The surface that the binder covers on the target, the WxL domain-containing protein from Streptosporangiaceae, is a mixed one. At its centre is a strand carrying R17, D18 and V19, where a positive charge, a negative charge and a small greasy side chain sit in a row. To one side lies a largely nonpolar patch built from P61, L64, P78, T108, P110 and F111. Further charges, D58, E66, R106 and R113, are spread around it. A partner for this surface has to satisfy charge and cover grease at the same time.

The binder was a nanobody of 122 residues, numbered here sequentially along the chain rather than by an antibody scheme. Every structure and every outcome below was computed, not measured; no experiment has yet checked any of these effects.

Target sequence: MTLTELTSSFTLTGVPRDVVTTAAPVTMRVTTNNFAGYTVTVQPTTPNLLPSIAGSTDVIPASLLEVSGPAQVGTFTPLNPGTPVVVDTKPSASASTGDVIANNYRITIPFVRPDIYRGTLNYIATTL

Starting binder sequence: QVQLVESGGGLVQAGASLRLSCAASGSTFDSSTADMGWYRQAPGKQRELVAAIILRHNYANYADSVKGRFTISRDRAKNMVYLQMNSLKPEDTAVYYCNFLYKEGGDKYESWGQGTQVTVSS

Co-folded model of the target and the binder:
């Protein structure tokens, strides 16, 4: 099984209290011949999105970031540093050319110091 | 439409505490984009955001001038949001406004209360 062609980065930009959503989805391709199927999960690598300006102590909890993939059925689920969020589940093998999966991200911008807050998300595909 | 009613303002001495309340009607706190804020406006100054709570995440933030002294919280069952103001300073004297905000269909919807006066004497 492979997970390929994953979007490498995205940016959400706004001012405090804006609700912002990705303009273009995060996409990936899952390829597997496992007939029981597969699950795709996402998890932040750290509990907080970290500030870029030297000396700043402001952080944004990674759980304010929300994901919507096929498993969310039109809703958004907060990320969880302690538990991966399932973004897709298929009870059968992928197409021979792979399945393209799209996720969108949303955040309500908190009242923090203006900065670039950065984090890393781990995507994992697992056979069932 | 959401209607907001503030209460709990008054005249207190520096160092005292007050708890402001904001009652919301015509809505629930269950909207996935719902956000409540407290603004204040002193005479001759612009209205400024002092505290906000992202309701879905129960996540509160504060302006630097009030961090460690003010606490925003909510009661979901009563559709209430509170601002606990401790260690009050004369500089905190202002009309305090509750604000409700949510986003639907790409548009932002906003409601304001009438305000409640807080006066802190030295």
């Amino acid at each position: 099984m492979t997970l390929t062609e994953l979007t490498s980065s995205f940016t959400l930009t706004g001012v405090p209290r804006d609700v912002v959503t990705t303009a273009a989805p995060v996409t990936m391709r899952v390829t597997t011949n496992n007939f029981a199927g597969y699950t795709v999960t996402v998890q932040p690598t750290t509990p907080n999105l970290l500030p870029s300006i030297a000396g700043s102590t402001d952080v944004i909890p990674a759980s304010l970031l929300e994901v919507s993939g096929p498993a969310q059925v039109g809703t958004f689920t907060p990320l969880n540093p302690g538990t991966p969020v399932v973004v897709d589940t298929k009870p059968s093998a992928s197409a021979s050319t792979g399945d393209v999966i799209a996720n969108n991200y949303r955040i309500t911008i908190p009242f923090v110091r203006p900065d670039i807050y950065r984090g890393t998300l781990n995507y994992i595909a697992t056979t069932l | 439409q959401v209607q907001l009613v503030e209460s709990g303002g008054g005249l207190v001495q520096a160092g005292a505490s007050l708890r402001l309340s904001c009652a919301a009607s015509g809505s629930t706190f269950d909207s996935s984009t719902a956000d409540m804020g407290w603004y204040r406006q002193a005479p001759g100054k612009q209205r400024e955001l002092v505290a906000a709570i992202i309701l879905r995440h129960n996540y509160a933030n504060y302006a630097d001038s009030v961090k460690g002294r003010f606490t925003i919280s909510r009661d979901r069952a009563k559709n209430m949001v509170y601002l606990q103001m401790n260690s009050l300073k004369p500089e905190d004297t202002a009309v305090y406004y509750c604000n409700f905000l949510y986003k639907e269909g790409g548009d932002k919807y906003e409601s304001w209360g009438q305000g409640t006066q807080v006066t802190v004497s030295s």

In the starting model, the binder's D35, Y39 and N99 addressed R17 of the target, its I54, H57 and Y59 covered the region around L64, and its R56 paired with E66. Each trial altered the incumbent, meaning the best design so far.

Trial 1 combined the substitutions M36Q and H57Y. M36, in CDR1, only grazed R17. H57, in CDR2, lay against L64, E66 and P78, and its side chain hydrogen-bonded to E66 and to the backbone of S63. With M36Q and H57Y, binding was predicted to weaken greatly, and the incumbent stayed. The model gave no reliable placement for the variant, so its new contacts cannot be described. Tyrosine is larger than histidine and may not have reproduced the same mix of contacts, though the two changes were not separated.

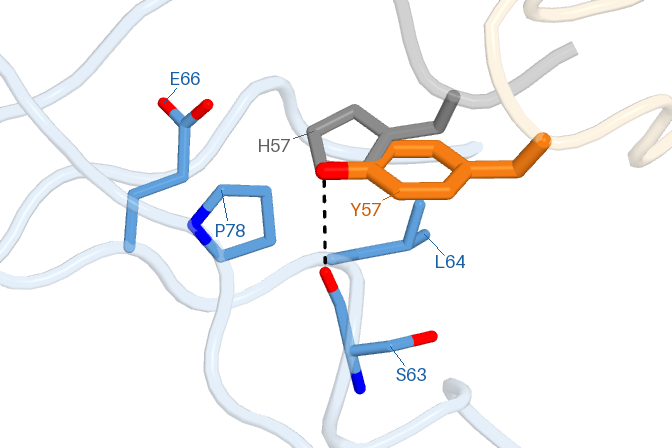
H57Y beside S63, L64, E66 and P78 of the target, with the old side chain in gray, the new one in orange and the target's residues in blue. Here and below, any dashes link polar atoms that lie close in one sampled model; the text goes by what most predictions agree on, which may be fewer bonds.

Trial 2 made the substitution N61Q. N61, at the end of CDR2, lay against P110 and F111, and its side chain hydrogen-bonded to the backbone of F111. The modelled outcome of N61Q was a complex more stable than the incumbent's, so the variant became the new incumbent. Q61 kept all of those contacts. Elsewhere, K103 now formed a salt bridge with D18, and E110 one with R17, while D35 kept its salt bridge with R17 but lost its other contacts there. The longer amide may simply have suited this edge better, but the contacts at position 61 itself do not explain the gain.

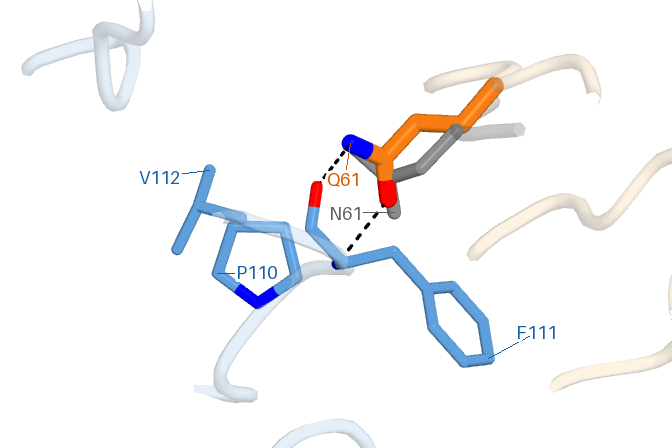
N61Q beside P110, F111 and V112 of the target.

Trial 3 made the substitution E110W. E110, in CDR3, formed a salt bridge with R17 in the incumbent. The complex between the target and the E110W variant was predicted to be far weaker than the incumbent's, which was retained. No trustworthy pose emerged for W110. The likeliest reason is size, since a bulky aromatic ring replaced a much slimmer side chain.

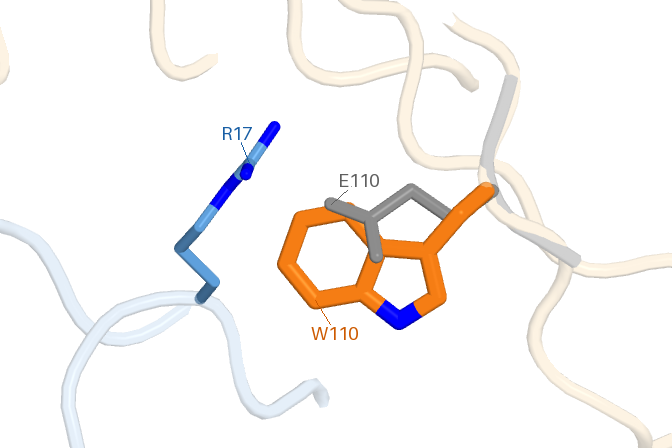
E110W near R17 of the target, with the variant laid onto the earlier design's pose.

Trial 4 made the substitution K103E. K103, in CDR3, rested against D18 and formed a salt bridge with it. Were the binder to take on K103E, the expected result would be a loss of binding, so the incumbent stood. E103 made only slight contact with V19, and the binder's K108 took up a salt bridge with D18 instead. The probable reason is charge: the substitution put a negative side chain near the negative D18.

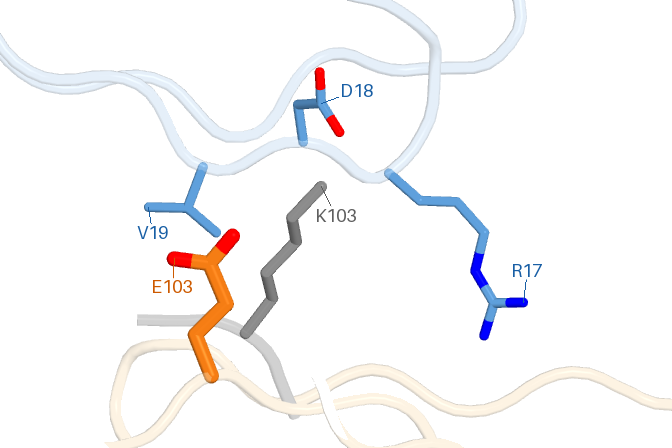
K103E beside R17, D18 and V19 of the target.

Trial 5 combined T33W and Y59V. T33, in CDR1, touched V19, and Y59, in CDR2, covered P61 and L64. Summed up in a word, the predicted effect of T33W and Y59V was "worse", and by a wide margin; the incumbent was kept. W33 turned up against R106 rather than V19, V59 still met P61 and L64, and I54 gained contact with P110. Valine is smaller than tyrosine and probably covered less of the greasy patch, yet the listed contacts hardly account for so large a drop.

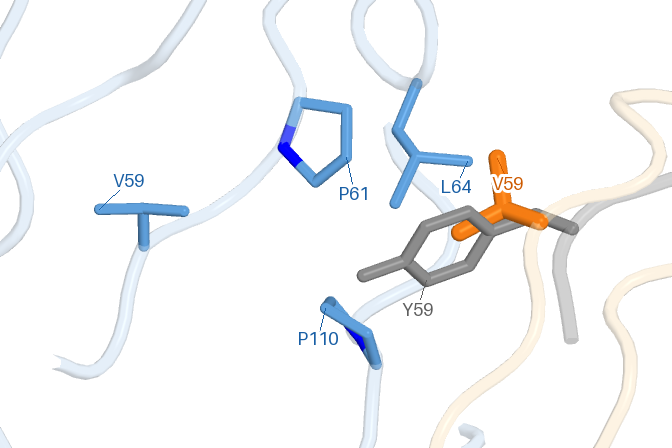
Y59V beside V59, P61, L64 and P110 of the target.

Trial 6 combined D35E, R56Y and Y59R. D35 held a salt bridge with R17. R56 formed another with E66 and hydrogen-bonded through its side chain to the backbone of F76, although it also sat near the like-charged R106. Y59 again covered P61 and L64. In short, the variant with D35E, R56Y and Y59R was expected to bind the target much worse, and the incumbent was unchanged. Its pose was too uncertain to read. One plausible cause is that R56Y removed the positive charge facing E66, but the trial could not single it out.

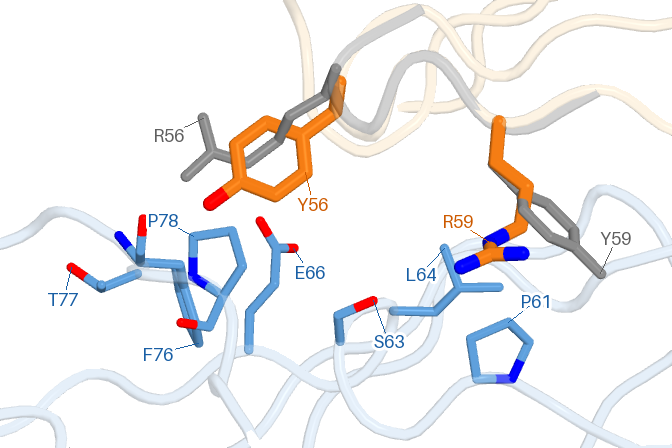
Y59R and R56Y near P61, S63, L64, E66, F76, T77 and P78 of the target, with the variant laid onto the earlier design's pose.

Trial 7 combined R56H, H57L and N99W. R56 had the contacts just described; H57 lay against L64, E66 and P78 and hydrogen-bonded to the backbone of S63; N99, in CDR3, hydrogen-bonded to R17. With R56H, H57L and N99W, binding was predicted to weaken greatly, leaving the incumbent in place. Here too the model could not settle on a placement. All three substitutions gave up polar or charged groups that had been in use, which may be the reason, but their shares in the loss are unknown.

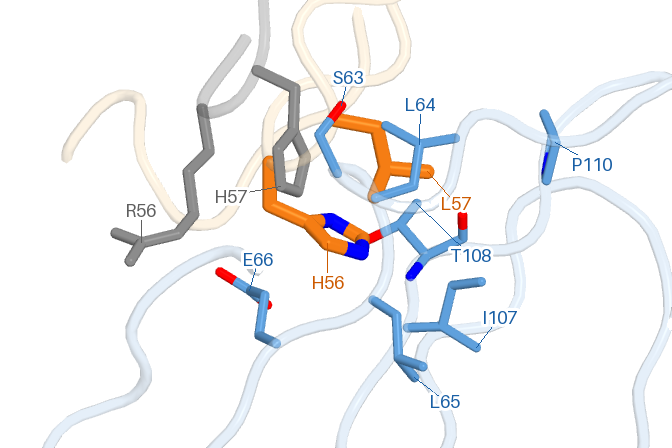
H57L and R56H near S63, L64, L65, E66, I107, T108 and P110 of the target, with the variant laid onto the earlier design's pose.

Trial 8 combined T33L, D35T and Q61T. T33 touched V19, D35 held its salt bridge with R17, and Q61 lay against P110 and F111 while bonding to the latter's backbone. The modelled outcome of T33L, D35T and Q61T was a more stable complex, and the variant became the new incumbent. L33 lay against R106. T35 met R17 with hydrogen bonds from both its backbone and its side chain, and T61 kept its bond to the backbone of F111. I54 and Y59 gained contact with P110, whereas E110 lost its salt bridge with R17. The new polar contacts of T35 may have helped, but the three substitutions were not tested apart.

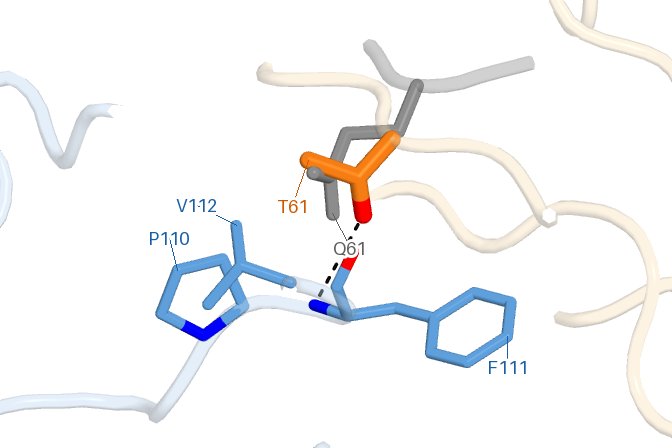
Q61T beside P110, F111 and V112 of the target.

Trial 9 combined M36I, K103V and G105P. M36 brushed R17 and G105 brushed V19; K103 formed a salt bridge with D18 and a backbone-to-backbone hydrogen bond with V19. The complex between the target and the variant with M36I, K103V and G105P was predicted to be far weaker than the incumbent's, which remained. V103 touched only V19, P105 had no lasting contact, and D64 lost a salt bridge with R113. Valine carries no charge to answer D18, a likely contributor, though not an isolated one.

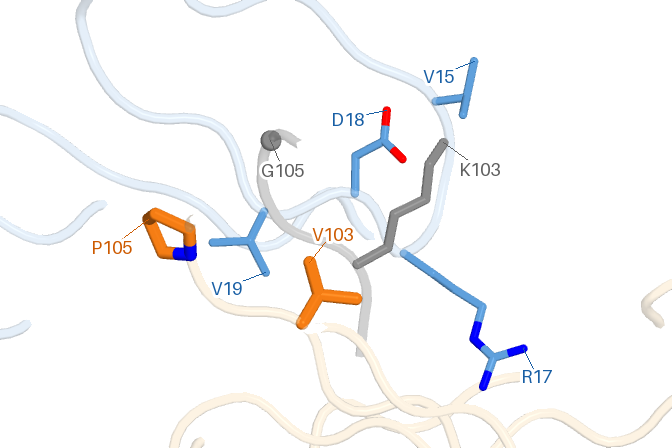
K103V and G105P beside V15, R17, D18 and V19 of the target.

Trial 10 combined G37D and L101I. G37, in CDR1, made slight contact with R17, and L101, in CDR3, lay against the same residue. Were the binder to take on G37D and L101I, the expected result would be a large loss of binding, so the incumbent held. D37 did gain a salt bridge with R17, and I101 still touched it. However, T35 lost both hydrogen bonds to R17, and T61 lost its bond to F111. The added side chain at position 37 may have disturbed its surroundings, costing more than the new charge pair returned.

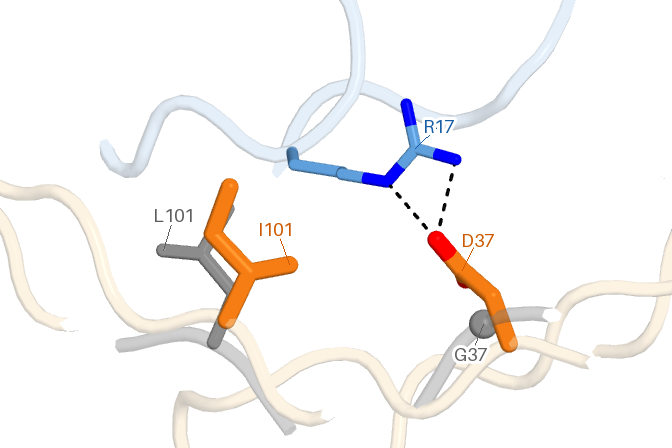
L101I and G37D beside R17 of the target.

Trial 11 combined A52V and K103R. A52, in CDR2, was only marginally in contact with F111, while K103 had its salt bridge with D18 and its backbone bond with V19. Summed up in a word, the predicted effect of A52V and K103R was "better", and the variant became the new incumbent. V52 lay against R17 and F111. R103 kept both earlier bonds and added one from its side chain to the backbone of P16. The larger nonpolar side chain and the retained positive charge both suit their neighbours, but the trial does not divide the credit.

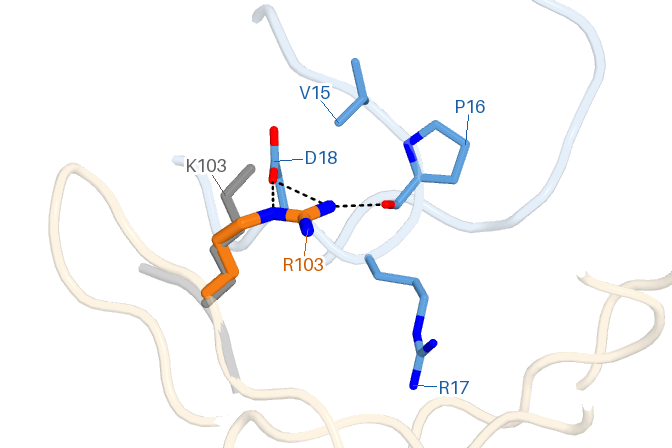
K103R beside V15, P16, R17 and D18 of the target.

Trial 12 combined T61W, N99E and L101D. T61 touched P110 and F111 and hydrogen-bonded to the backbone of F111, N99 hydrogen-bonded to R17, and L101 lay against R17. In short, the variant with T61W, N99E and L101D was expected to bind the target worse, and the incumbent stayed. E99 and D101 each formed a salt bridge with R17. W61 kept only its contact with F111, and D64 lost its salt bridge with R113. Tryptophan's bulk and its loss of the F111 backbone bond may have mattered, but three changes came at once.

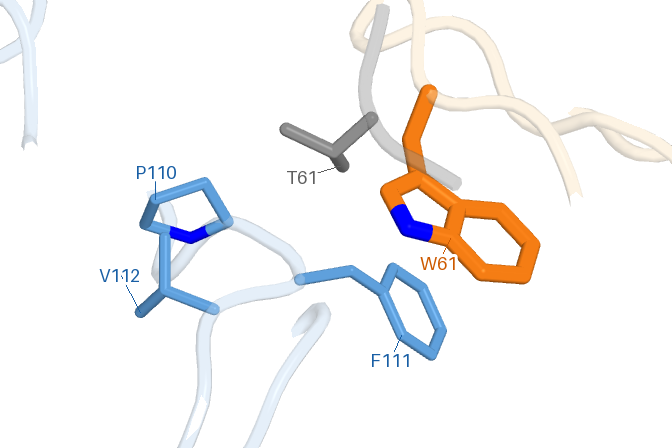
T61W beside P110, F111 and V112 of the target.

Trial 13 made the substitution L101D alone. L101 lay against R17, as before. With L101D, binding was predicted to weaken greatly, and the incumbent was kept. D101 again paired with R17, but V52 lost its contact with that residue, and T61 lost both P110 and its bond to F111. A charged group in place of a greasy one probably upset the packing nearby, and the added salt bridge did not make up for it.

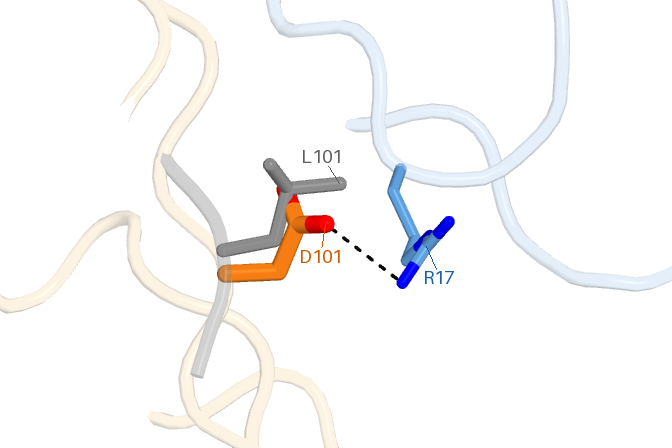
L101D beside R17 of the target.

Trial 14 combined G37W and Y59F. G37 grazed R17, and Y59 covered P61, L64 and P110. The modelled outcome of G37W and Y59F was a much less stable complex, so the incumbent stood. F59 kept all three of its neighbours, and W37 lay against R17. Meanwhile, T35 lost its backbone bond to R17, and V52 lost its contact there. The bulk of tryptophan in place of glycine is the likelier cause, though Y59F was never tested alone.

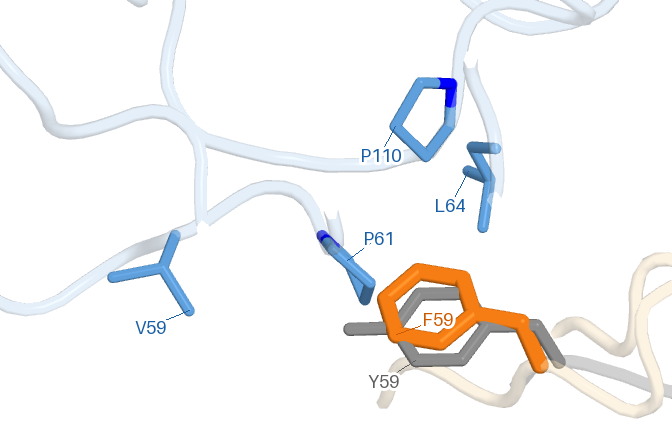
Y59F beside V59, P61, L64 and P110 of the target.

Trial 15 combined L33T, T35S and R103K. L33 touched V19 and R106, T35 hydrogen-bonded to R17 through backbone and side chain, and R103 bonded to P16, D18 and V19. The complex between the target and the variant with L33T, T35S and R103K was predicted to be weaker than the incumbent's, which stayed. T33 and S35 kept the listed contacts, but K103 was left touching only V19. Loss of the arginine's polar contacts may explain the result, with some doubt because three residues changed.

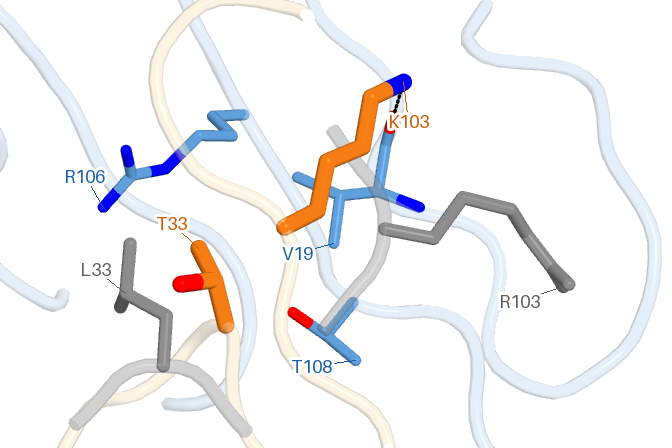
R103K and L33T beside V19, R106 and T108 of the target, with the old binder laid onto the new pose.

Trial 16 made the substitution T35V. T35 held its two hydrogen bonds to R17. Were the binder to take on T35V, the expected result would be a loss of binding, and the incumbent was retained. V35 lay against R17 without either bond, and T61 lost its contacts with P110 and F111's backbone. Valine is close to threonine in size but has no hydroxyl, so lost polarity is the probable reason.

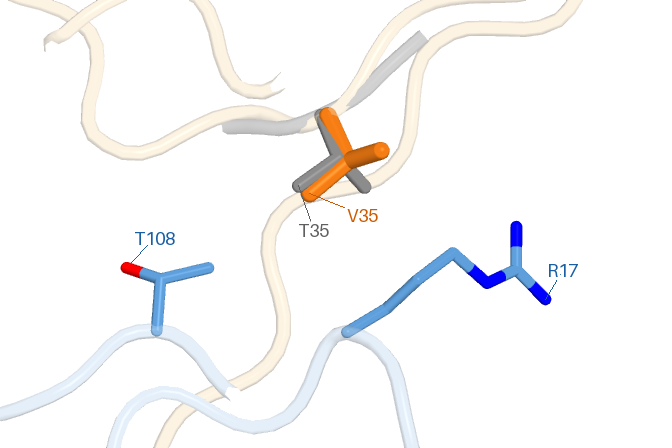
T35V beside R17 and T108 of the target.

Trial 17 combined T35I, M36L and I54N. T35 had the same two bonds, M36 scarcely met R17, and I54, in CDR2, lay against T108 and P110. Summed up in a word, the predicted effect of T35I, M36L and I54N was "worse", again by a wide margin, and the incumbent remained. No dependable pose was obtained. Putting polar asparagine against a nonpolar patch may have contributed, as may the loss of threonine's hydroxyl.

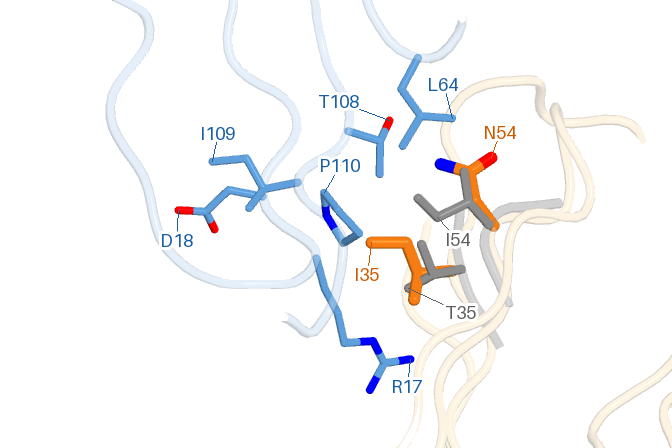
I54N and T35I near R17, D18, L64, T108, I109 and P110 of the target, with the variant laid onto the earlier design's pose.

The best design overall was therefore the one from trial 11, predicted to bind far better than the start. It carried T33L, D35T, A52V, N61T and K103R.

Final binder sequence: QVQLVESGGGLVQAGASLRLSCAASGSTFDSSLATMGWYRQAPGKQRELVAVIILRHNYATYADSVKGRFTISRDRAKNMVYLQMNSLKPEDTAVYYCNFLYREGGDKYESWGQGTQVTVSS

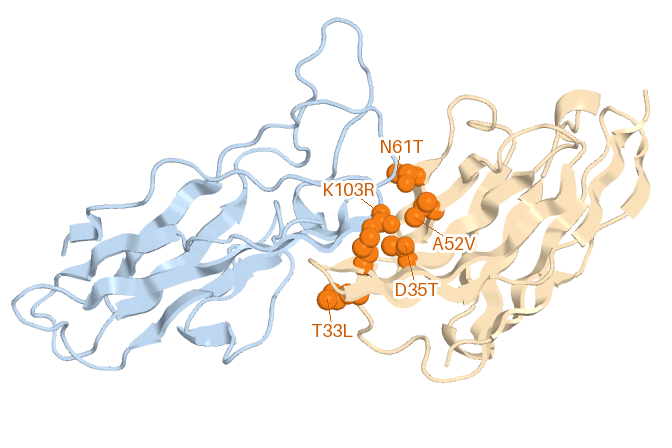
The whole final complex, with the target in pale blue, the binder in pale orange and the side chains that differ from the start as orange spheres.

Taken together, the predictions favored a binder that meets R17 with modest polar groups and a greasy neighbour. Position 35 did best with threonine: losing the hydroxyl in T35V was harmful by itself. Position 101 called for leucine, since aspartate alone was very costly despite pairing with R17. New charge aimed at R17 was thus no guarantee of a gain. Position 103 wanted a long, positive side chain facing D18; glutamate alone was harmful, and arginine appeared in the best design, though its edge over lysine was seen only alongside other changes.

Near F111, position 61 favored a polar side chain that bonds to the target's backbone; glutamine helped on its own, threonine helped in company, and tryptophan appeared only in a losing group. Valine at 52 and leucine at 33 came in with winning groups, so their own value is less certain. Around L64 and E66, the predictions gave reason to keep I54, R56, H57 and Y59, which supply grease, positive charge, mixed polar contact and a broad aromatic face. Every replacement there lost, but always in combination. The same caution applies to N99 and to glycine at 37, where both larger side chains fared badly. The clearest thing to avoid was tryptophan at 110, which was very harmful alone.